# A minibinder against a glyoxalase-family protein

The target was a glyoxalase/bleomycin resistance protein/dioxygenase superfamily protein from Pseudomonadota.

Target sequence: MNAPAAVPHPTASDAAGIVPVKLAHYVIRAKKFQDMLAWYRKVFHLKTSFEAPVIAFLTYDEEHHRIAFLNTEHLPSPDTMRTGIDHIAFTYRNIGDLLGNFERLQKDGITPFWCINHGMSTSMYYRDPDGNEIELQIDNFPTMDECKAWFASPEFAANPIGVQFDPDALLAKLRAGVPESELLKQGAAPLAKEKEYIFTTLPPPPG

Starting binder, 79 residues: MLARHMSPTARYIFRAMLARAKERLREDPDGVDPAVVLARVFGILVDEDNPAYRRLARYRDRFSPDPAARLFDRIAERL

Structure prediction before any mutation:
């Protein structure tokens, strides 16, 4: 007579390997609640899962919500340079979608304040109506192995922050047919001379 | 004015980089190229074919230890 097989139990090693499947969503305390909803709807093409005067659940995909907003108009305005979350980043499919979204938003008066090629990403930073920083980006490397090689490179060690780019110039190059591989290189679209702010603070160069 | 064109985290890191470069400039003036330090803070590609970097490199003779250290302090105050 054979006894039924025992039901397996999780072990300590099974639990040690447990990781999240995905980042589900985040929640923003919104001072300017209606302005925040309008801005995020415009920037991300969000659909409403639920909306009430004190809370809203919005999404851009099949998740029940990706970004939720709590109406906290009664709380003090946000302040920068405190410990906490610095920014939230979203990845777009490719440089065409990133720059196409830039062009669309620019027509609505929504412009990035900092455009930088970090090496592993081409990134455009925006401020929402409450002043939170939102990074819209693409991955510059198609594989993690190439990205790991970048992190180990002398170029990254020498400049781990990156090289700024002019988004209008980069968009113009894309439309002129410049290959994506060239557009994703640091230095591909340097800022125009009048936008190079350091030179407004330096004395005239010698001779 | 610089603050409007950088993230607060980048400005914090860049202030630390300028302070460290100032220390190194005093300890070993030949070990610090002030044009390279400034290029990194302002996101300018360090490349002799880059006109913006060539403009910074023209200041190299003006970046003896004391004037460069004072410039780093002034920039850090504006970040």
């Amino acid at each position: 007579m054979n006894a039924p097989a025992a039901v397996p139990h999780p072990t300590a090693s099974d639990a040690a390997g447990i990781v999240p499947v995905k980042l589900a969503h985040y929640v923003i305390r919104a001072k300017k609640f209606q302005d925040m909803l309008a801005w995020y709807r415009k920037v991300f093409h969000l659909k409403t899962s639920f909306e009430a005067p004190v809370i809203a659940f919005l999404t851009y995909d099949e998740e029940h919500h990706r970004i939720a907003f709590l109406n906290t108009e009664h709380l003090p305005s946000p302040d920068t340079m405190r410990t906490g979350i610095d920014h939230i980043a979203f990845t777009y499919r490719n440089i065409g979608d990133l720059l196409g979204n830039f062009e669309r938003l620019q027509k609505d008066g929504i412009t990035p304040f900092w455009c930088i090629n970090h090496g592993m990403s081409t990134s455009m930073y925006y401020r929402d109506p409450d002043g939170n920083e939102i990074e819209l980006q693409i991955d510059n490397f198609p594989t993690m192995d190439e990205c790991k090689a970048w992190f180990a490179s002398p170029e990254f060690a020498a400049n781990p922050i990156g090289v700024q780019f002019d988004p209008d110039a980069l968009l113009a190059k894309l439309r002129a047919g410049v290959p994506e591989s060239e557009l994703l290189k640091q230095g591909a679209a340097p800022l125009a001379k009048e936008k190079e702010y350091i030179f407004t603070t330096l004395p005239p160069p010698p001779g | 004015m610089l603050a409007r064109h950088m993230s607060p985290t980048a400005r914090y890191i860049f202030r630390a980089m300028l302070a460290r470069a100032k220390e190194r400039l005093r300890e070993d003036p030949d070990g610090v190229d002030p044009a390279v330090v400034l290029a990194r803070v302002f996101g300018i590609l360090v490349d002799e074919d880059n006109p913006a970097y060539r403009r910074l490199a023209r200041y190299r003779d003006r970046f003896s230890p004391d004037p460069a250290a004072r410039l780093f302090d002034r920039i850090a105050e504006r970040l």

The site had two main parts. The binder's first helix and the loop before it met the target's Trp114 and Ile161, along with the acidic Asp86 and Glu133. Its other three helices lay against the target's largely nonpolar C-terminal stretch, from the helical Tyr197, Ile198 and Phe199 to a tail of Leu202 and four prolines. In addition, the end of the second helix formed backbone hydrogen bonds with target Gln164.

All structures and outcomes here were computed, and none of these binders was made or assayed. Each design was built on the best one so far, the incumbent, and compared with it.

## F42Q

Binder Phe42, at the end of helix 2, rested against target Ile198 while its backbone hydrogen-bonded to target Gln164. With glutamine there, the design ranked far worse and was dropped. The model could not place it reliably on the target. A polar amide probably made a poor partner for the isoleucine that the ring had covered.

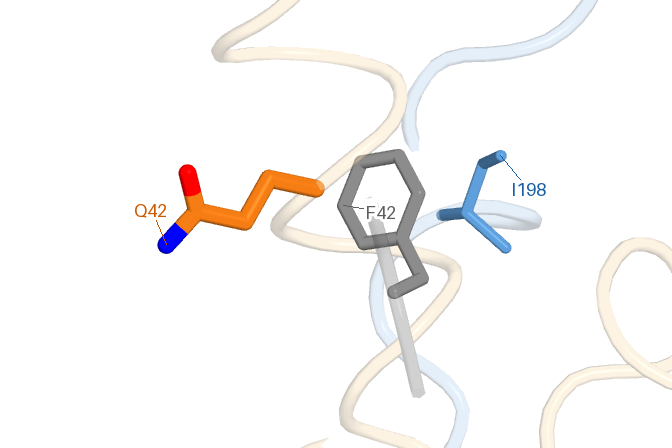
F42Q overlaid on the incumbent's pose, with the old side chain in gray, the new one in orange and target Ile198 in blue. Throughout, dashed lines are the polar contacts of just the one model drawn; a bond that most other predictions lack is treated as absent in the text.

## F14A

Phe14, in binder helix 1, lay against target Ile161. The alanine variant outperformed the starting design in silico and became the incumbent. Ala14 only grazed Ile161, but binder Met17 now settled against that residue, while binder Tyr12 lost its contact with target Met81. Removing the bulky ring may have let the helix sit more comfortably against the target loop.

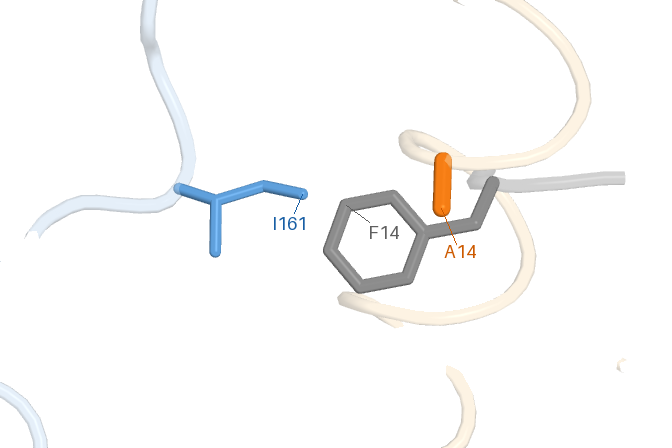
F14A beside target Ile161.

## H5Y

His5, in the binder's opening loop, leaned on target Tyr197. Changing it to tyrosine left predicted affinity about the same, and the incumbent stayed. Tyr5 met the same partner, suggesting that either flat ring could supply this contact.

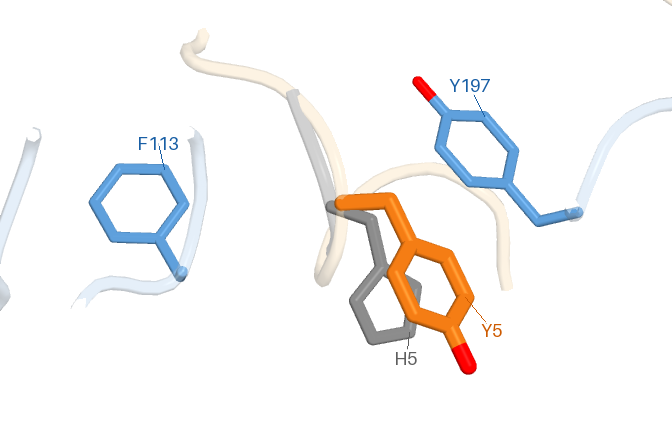
H5Y with target Phe113 and Tyr197.

## H5Y/M17Q/F42Y

This design changed three binder residues: His5, next to target Tyr197; Met17, on target Ile161; and Phe42, which engaged target Ile198 and Gln164. It ranked worse and was set aside.

Tyr5 traded its ring contact for a backbone hydrogen bond to target Trp114, which binder Met6 also now touched. Gln17 merely brushed target Ala158, Pro160 and Ile161, and Tyr42 kept the backbone bond but lost Ile198. Added polarity at two nonpolar contacts was a plausible cause, though no single change could be blamed.

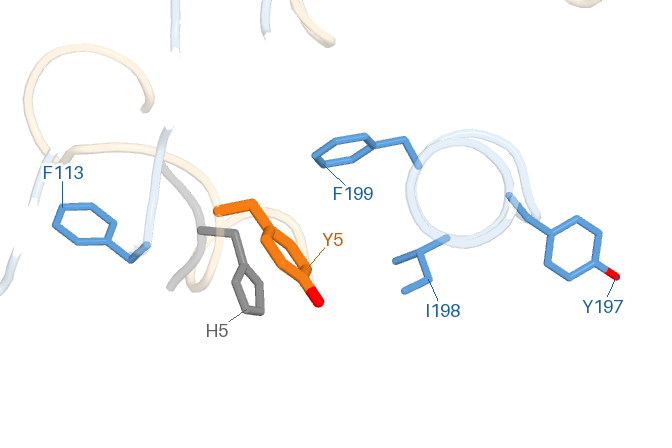
The H5Y change with target Phe113, Tyr197, Ile198 and Phe199.

## R78F

Arg78, in binder helix 4, lay against target Thr201. With phenylalanine in its place, the design ranked level with the incumbent and was not adopted. Phe78 found no lasting partner on the target, so the original contact probably contributed little.

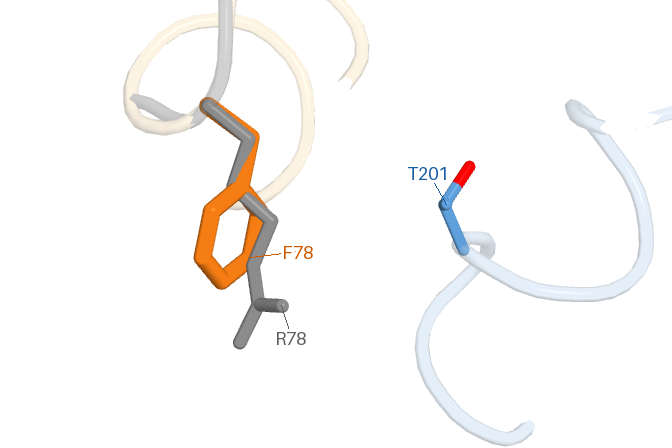
R78F near target Thr201.

## G43H/R58I/Y59F

Binder Gly43 paired backbone to backbone with target Gln164. In helix 3, Arg58 grazed target Pro206, while Tyr59 lay across target Leu202, Pro204 and Pro205 and hydrogen-bonded to the backbone of Pro203. By the model, the triple variant was far less likely to bind, and it was discarded.

No dependable bound structure emerged. Histidine may have crowded a turn suited to glycine, and phenylalanine lacked the hydroxyl for bonding to the tail, but these effects were not separated from each other or from R58I.

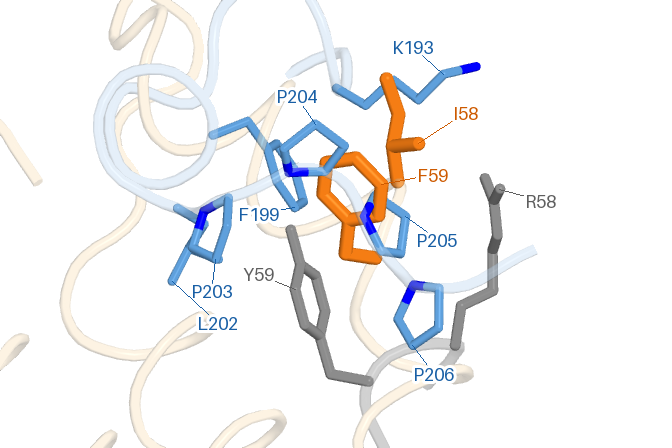
Y59F and R58I overlaid on the incumbent's pose, with target Phe199 and Leu202 through Pro206.

## P8A/I44K/L71F

Binder Pro8, at the start of helix 1, sat against target Glu133. Ile44, in a loop, lightly touched target Ile198, and Leu71 in helix 4 met target Leu202. Predicted affinity was higher with the three changes, and all passed into the new incumbent.

Ala8 formed a backbone hydrogen bond to target Glu133, and Phe71 reached both Leu202 and Pro203 of the tail. Lys44 only skimmed target Val163, Gln164 and Leu191. Proline has no backbone NH, so replacing it probably freed a donor for the acidic partner, although the larger ring at position 71 could also have helped.

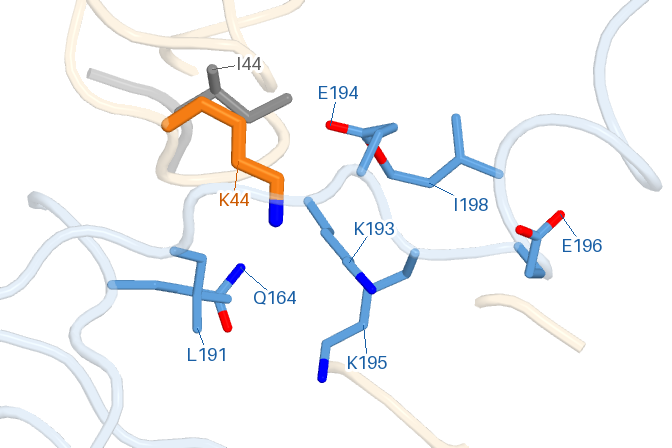
I44K among target residues including Gln164, Leu191 and Ile198.

## N50L/R55Y

Asn50, in a binder loop, had no persistent contact with the target, whereas Arg55 in helix 3 lay against target Phe199. Changing both made the design underperform heavily in silico, and neither change was kept. Its placement was too uncertain to assign contacts. Either a disturbed loop or a poorly fitting ring beside Phe199 could have been responsible.

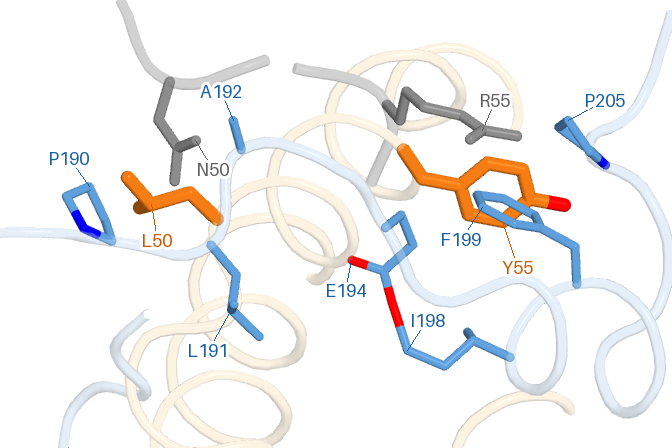
R55Y and N50L overlaid on the incumbent's pose, near target Leu191, Glu194, Ile198 and Phe199.

## S7K

Binder Ser7, just before helix 1, nestled among the target's aromatic strand residues Phe113, Trp114 and Tyr125. The lysine variant ranked far worse, so serine stayed. The model found no convincing complex, probably because a long, charged side chain could not fit into a niche occupied by a small, neutral one.

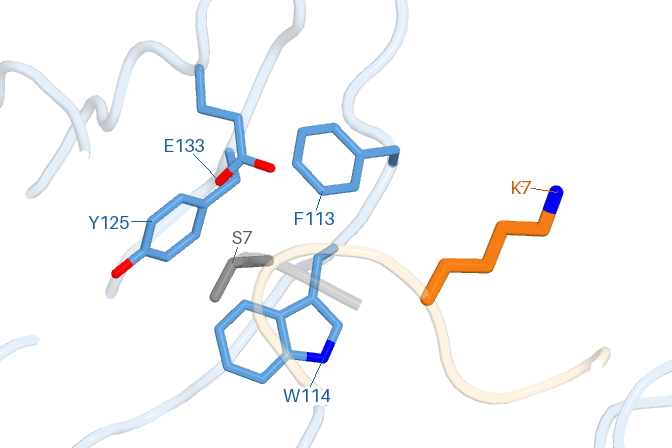
S7K overlaid on the incumbent's pose, with target Phe113, Trp114, Tyr125 and Glu133.

## R62L

Arg62, in binder helix 3, rested on target Pro205 and hydrogen-bonded to the backbone of Pro206. Leucine gave a much lower predicted affinity and was not retained. The binding mode was left unresolved. The lost hydrogen bond need not have been the cause, since a branched, greasy side chain might itself have been unfavorable at this helix end.

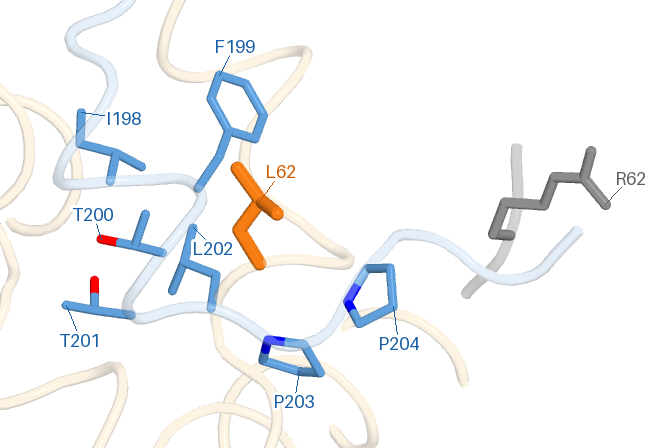
R62L overlaid on the incumbent's pose, with target Ile198 through Pro204.

## M6D/R60L

Binder Met6 made glancing contact with target Phe113, Trp114, Arg127 and Glu133, while Arg60 in helix 3 had no regular target partner. The double variant ranked far below the incumbent, which stood. No trustworthy arrangement of the two chains was obtained. Aspartate may have been repelled by target Glu133, or losing the arginine may have unsettled the binder itself.

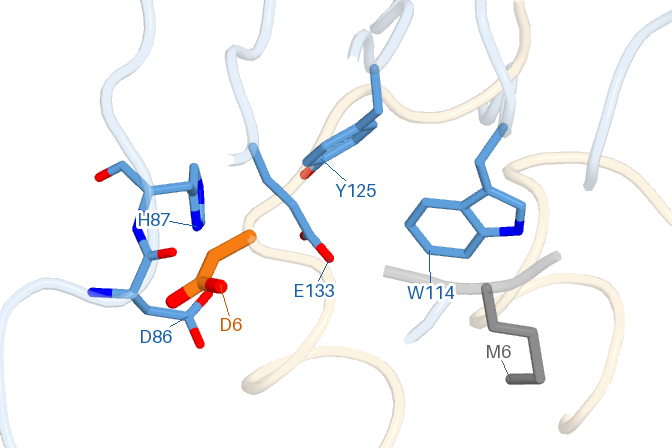
M6D overlaid on the incumbent's pose, with target Asp86, His87, Trp114, Tyr125 and Glu133.

## N50L

Here binder Asn50, the loop residue without a lasting target contact, was changed alone. The model judged this design far less likely to bind, and it was dropped. Again it had no well-defined position on the target. N50L was therefore enough to account for the N50L/R55Y result, leaving the effect of R55Y unknown. Target contacts did not explain the loss, but asparagine often stabilizes turns and may have shaped this loop.

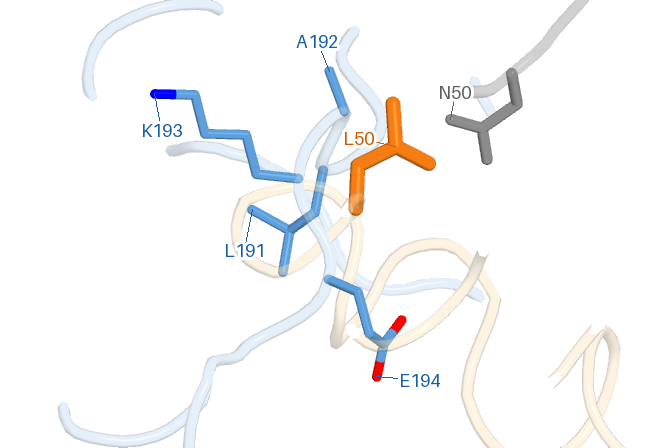
N50L overlaid on the incumbent's pose, with target Leu191 through Glu194.

## A8S/K44I

Binder Ala8 bonded through its backbone to target Glu133, and Lys44 skimmed target Val163, Gln164 and Leu191. With serine at position 8 and isoleucine restored at 44, the design outperformed the incumbent in silico and replaced it.

Ser8 kept the backbone bond and added a hydrogen bond to target Asp86, while Ile44 again just brushed target Ile198. A small hydroxyl beside a carboxylate offered a reasonable explanation, though neither change was tried alone.

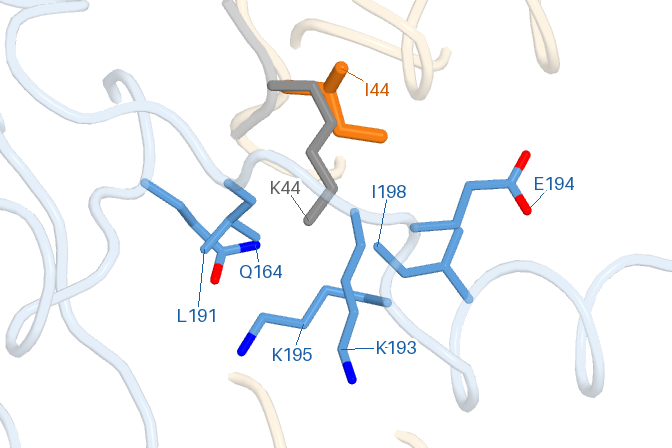
K44I with target residues including Gln164, Leu191 and Ile198.

## H5F/F42S/I75M

Binder His5 lay on target Tyr197, Phe42 covered target Ile198 and Leu202 while bonding to Gln164, and Ile75 in helix 4 also met Leu202. Predicted affinity was lower after these changes, so none was carried forward.

Phe5 preserved the Tyr197 contact, and Ser42 retained both the backbone bond and Ile198. Neither Ser42 nor Met75 reached Leu202, however, and Met75 only grazed target Thr201. Uncovering that leucine may have been the shared cost.

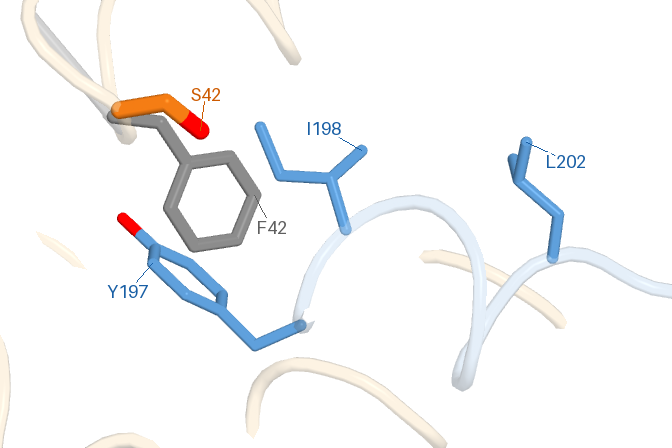
F42S with target Tyr197, Ile198 and Leu202.

## R62A/F71L

In this incumbent, binder Arg62 touched target Pro205 and Phe71 touched target Pro203. The double change made no appreciable difference to the ranking and was not adopted.

Ala62 met target Pro206, which binder Pro67 no longer contacted, and Leu71 held on to Pro203. Unless the changes offset each other, neither arginine nor phenylalanine was essential. That suggested the R62L result reflected something particular to leucine.

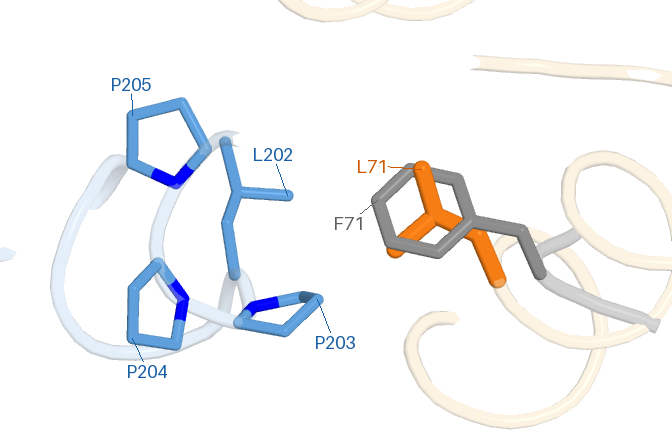
F71L beside target Leu202 through Pro205.

## F63M

Phe63, in the loop after binder helix 3, rested on target Pro206. The methionine variant was about as likely to bind, by the model, and the incumbent remained. Met63 made no consistent target contact, implying that this contact near the tip of the tail was dispensable.

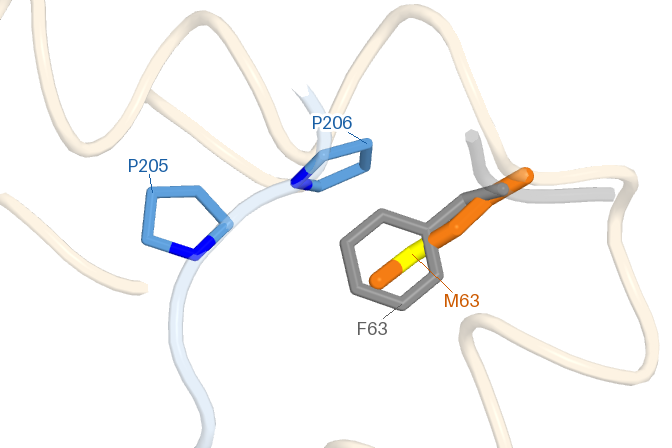
F63M near target Pro205 and Pro206.

## The final design and the target's preferences

The best design overall was the incumbent produced by A8S/K44I. It differed from the start by P8S/F14A/L71F, ranked far better, and had a confidently predicted interface.

Final sequence: MLARHMSSTARYIARAMLARAKERLREDPDGVDPAVVLARVFGILVDEDNPAYRRLARYRDRFSPDPAARFFDRIAERL

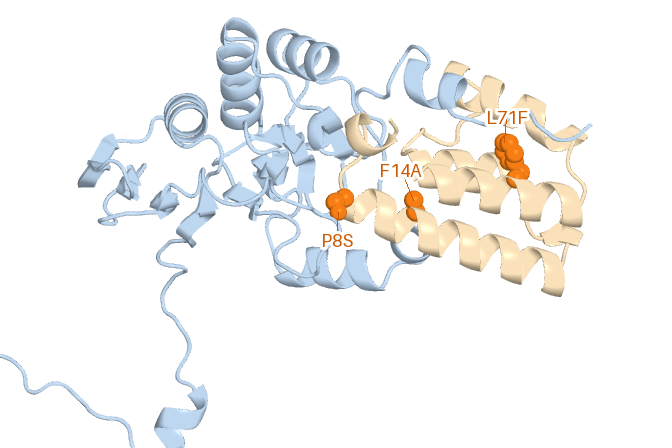
The whole final complex, with the target in pale blue, the binder in pale orange and the P8S/F14A/L71F side chains as orange spheres.

Around the start of helix 1, the predictions favored small polar side chains. Binder Ser7 fitted among the target's aromatic rings, while Ser8 and Thr9 supplied hydrogen bonds to the target's Asp86, His87 and Glu133 patch. Further along, they favored a small residue at binder position 14, with the nonpolar Ile13 and Met17 covering target Ile161.

At the end of helix 2, the favored arrangement had binder Phe42 and Gly43 bonded through their backbones to target Gln164. The Phe42 ring covered target Ile198 and shared Leu202 with binder Ile75. Binder Arg55 and Leu56 lay on target Phe199, and Tyr59 on the proline tail, although their individual contributions were not established. Binder positions 5, 63, 71 and 78 appeared more tolerant.

The predictions argued against lysine at binder position 7, polar replacements for Phe42, most clearly glutamine, and leucine at position 62. They also favored keeping Asn50, even though it had no steady contact with the target.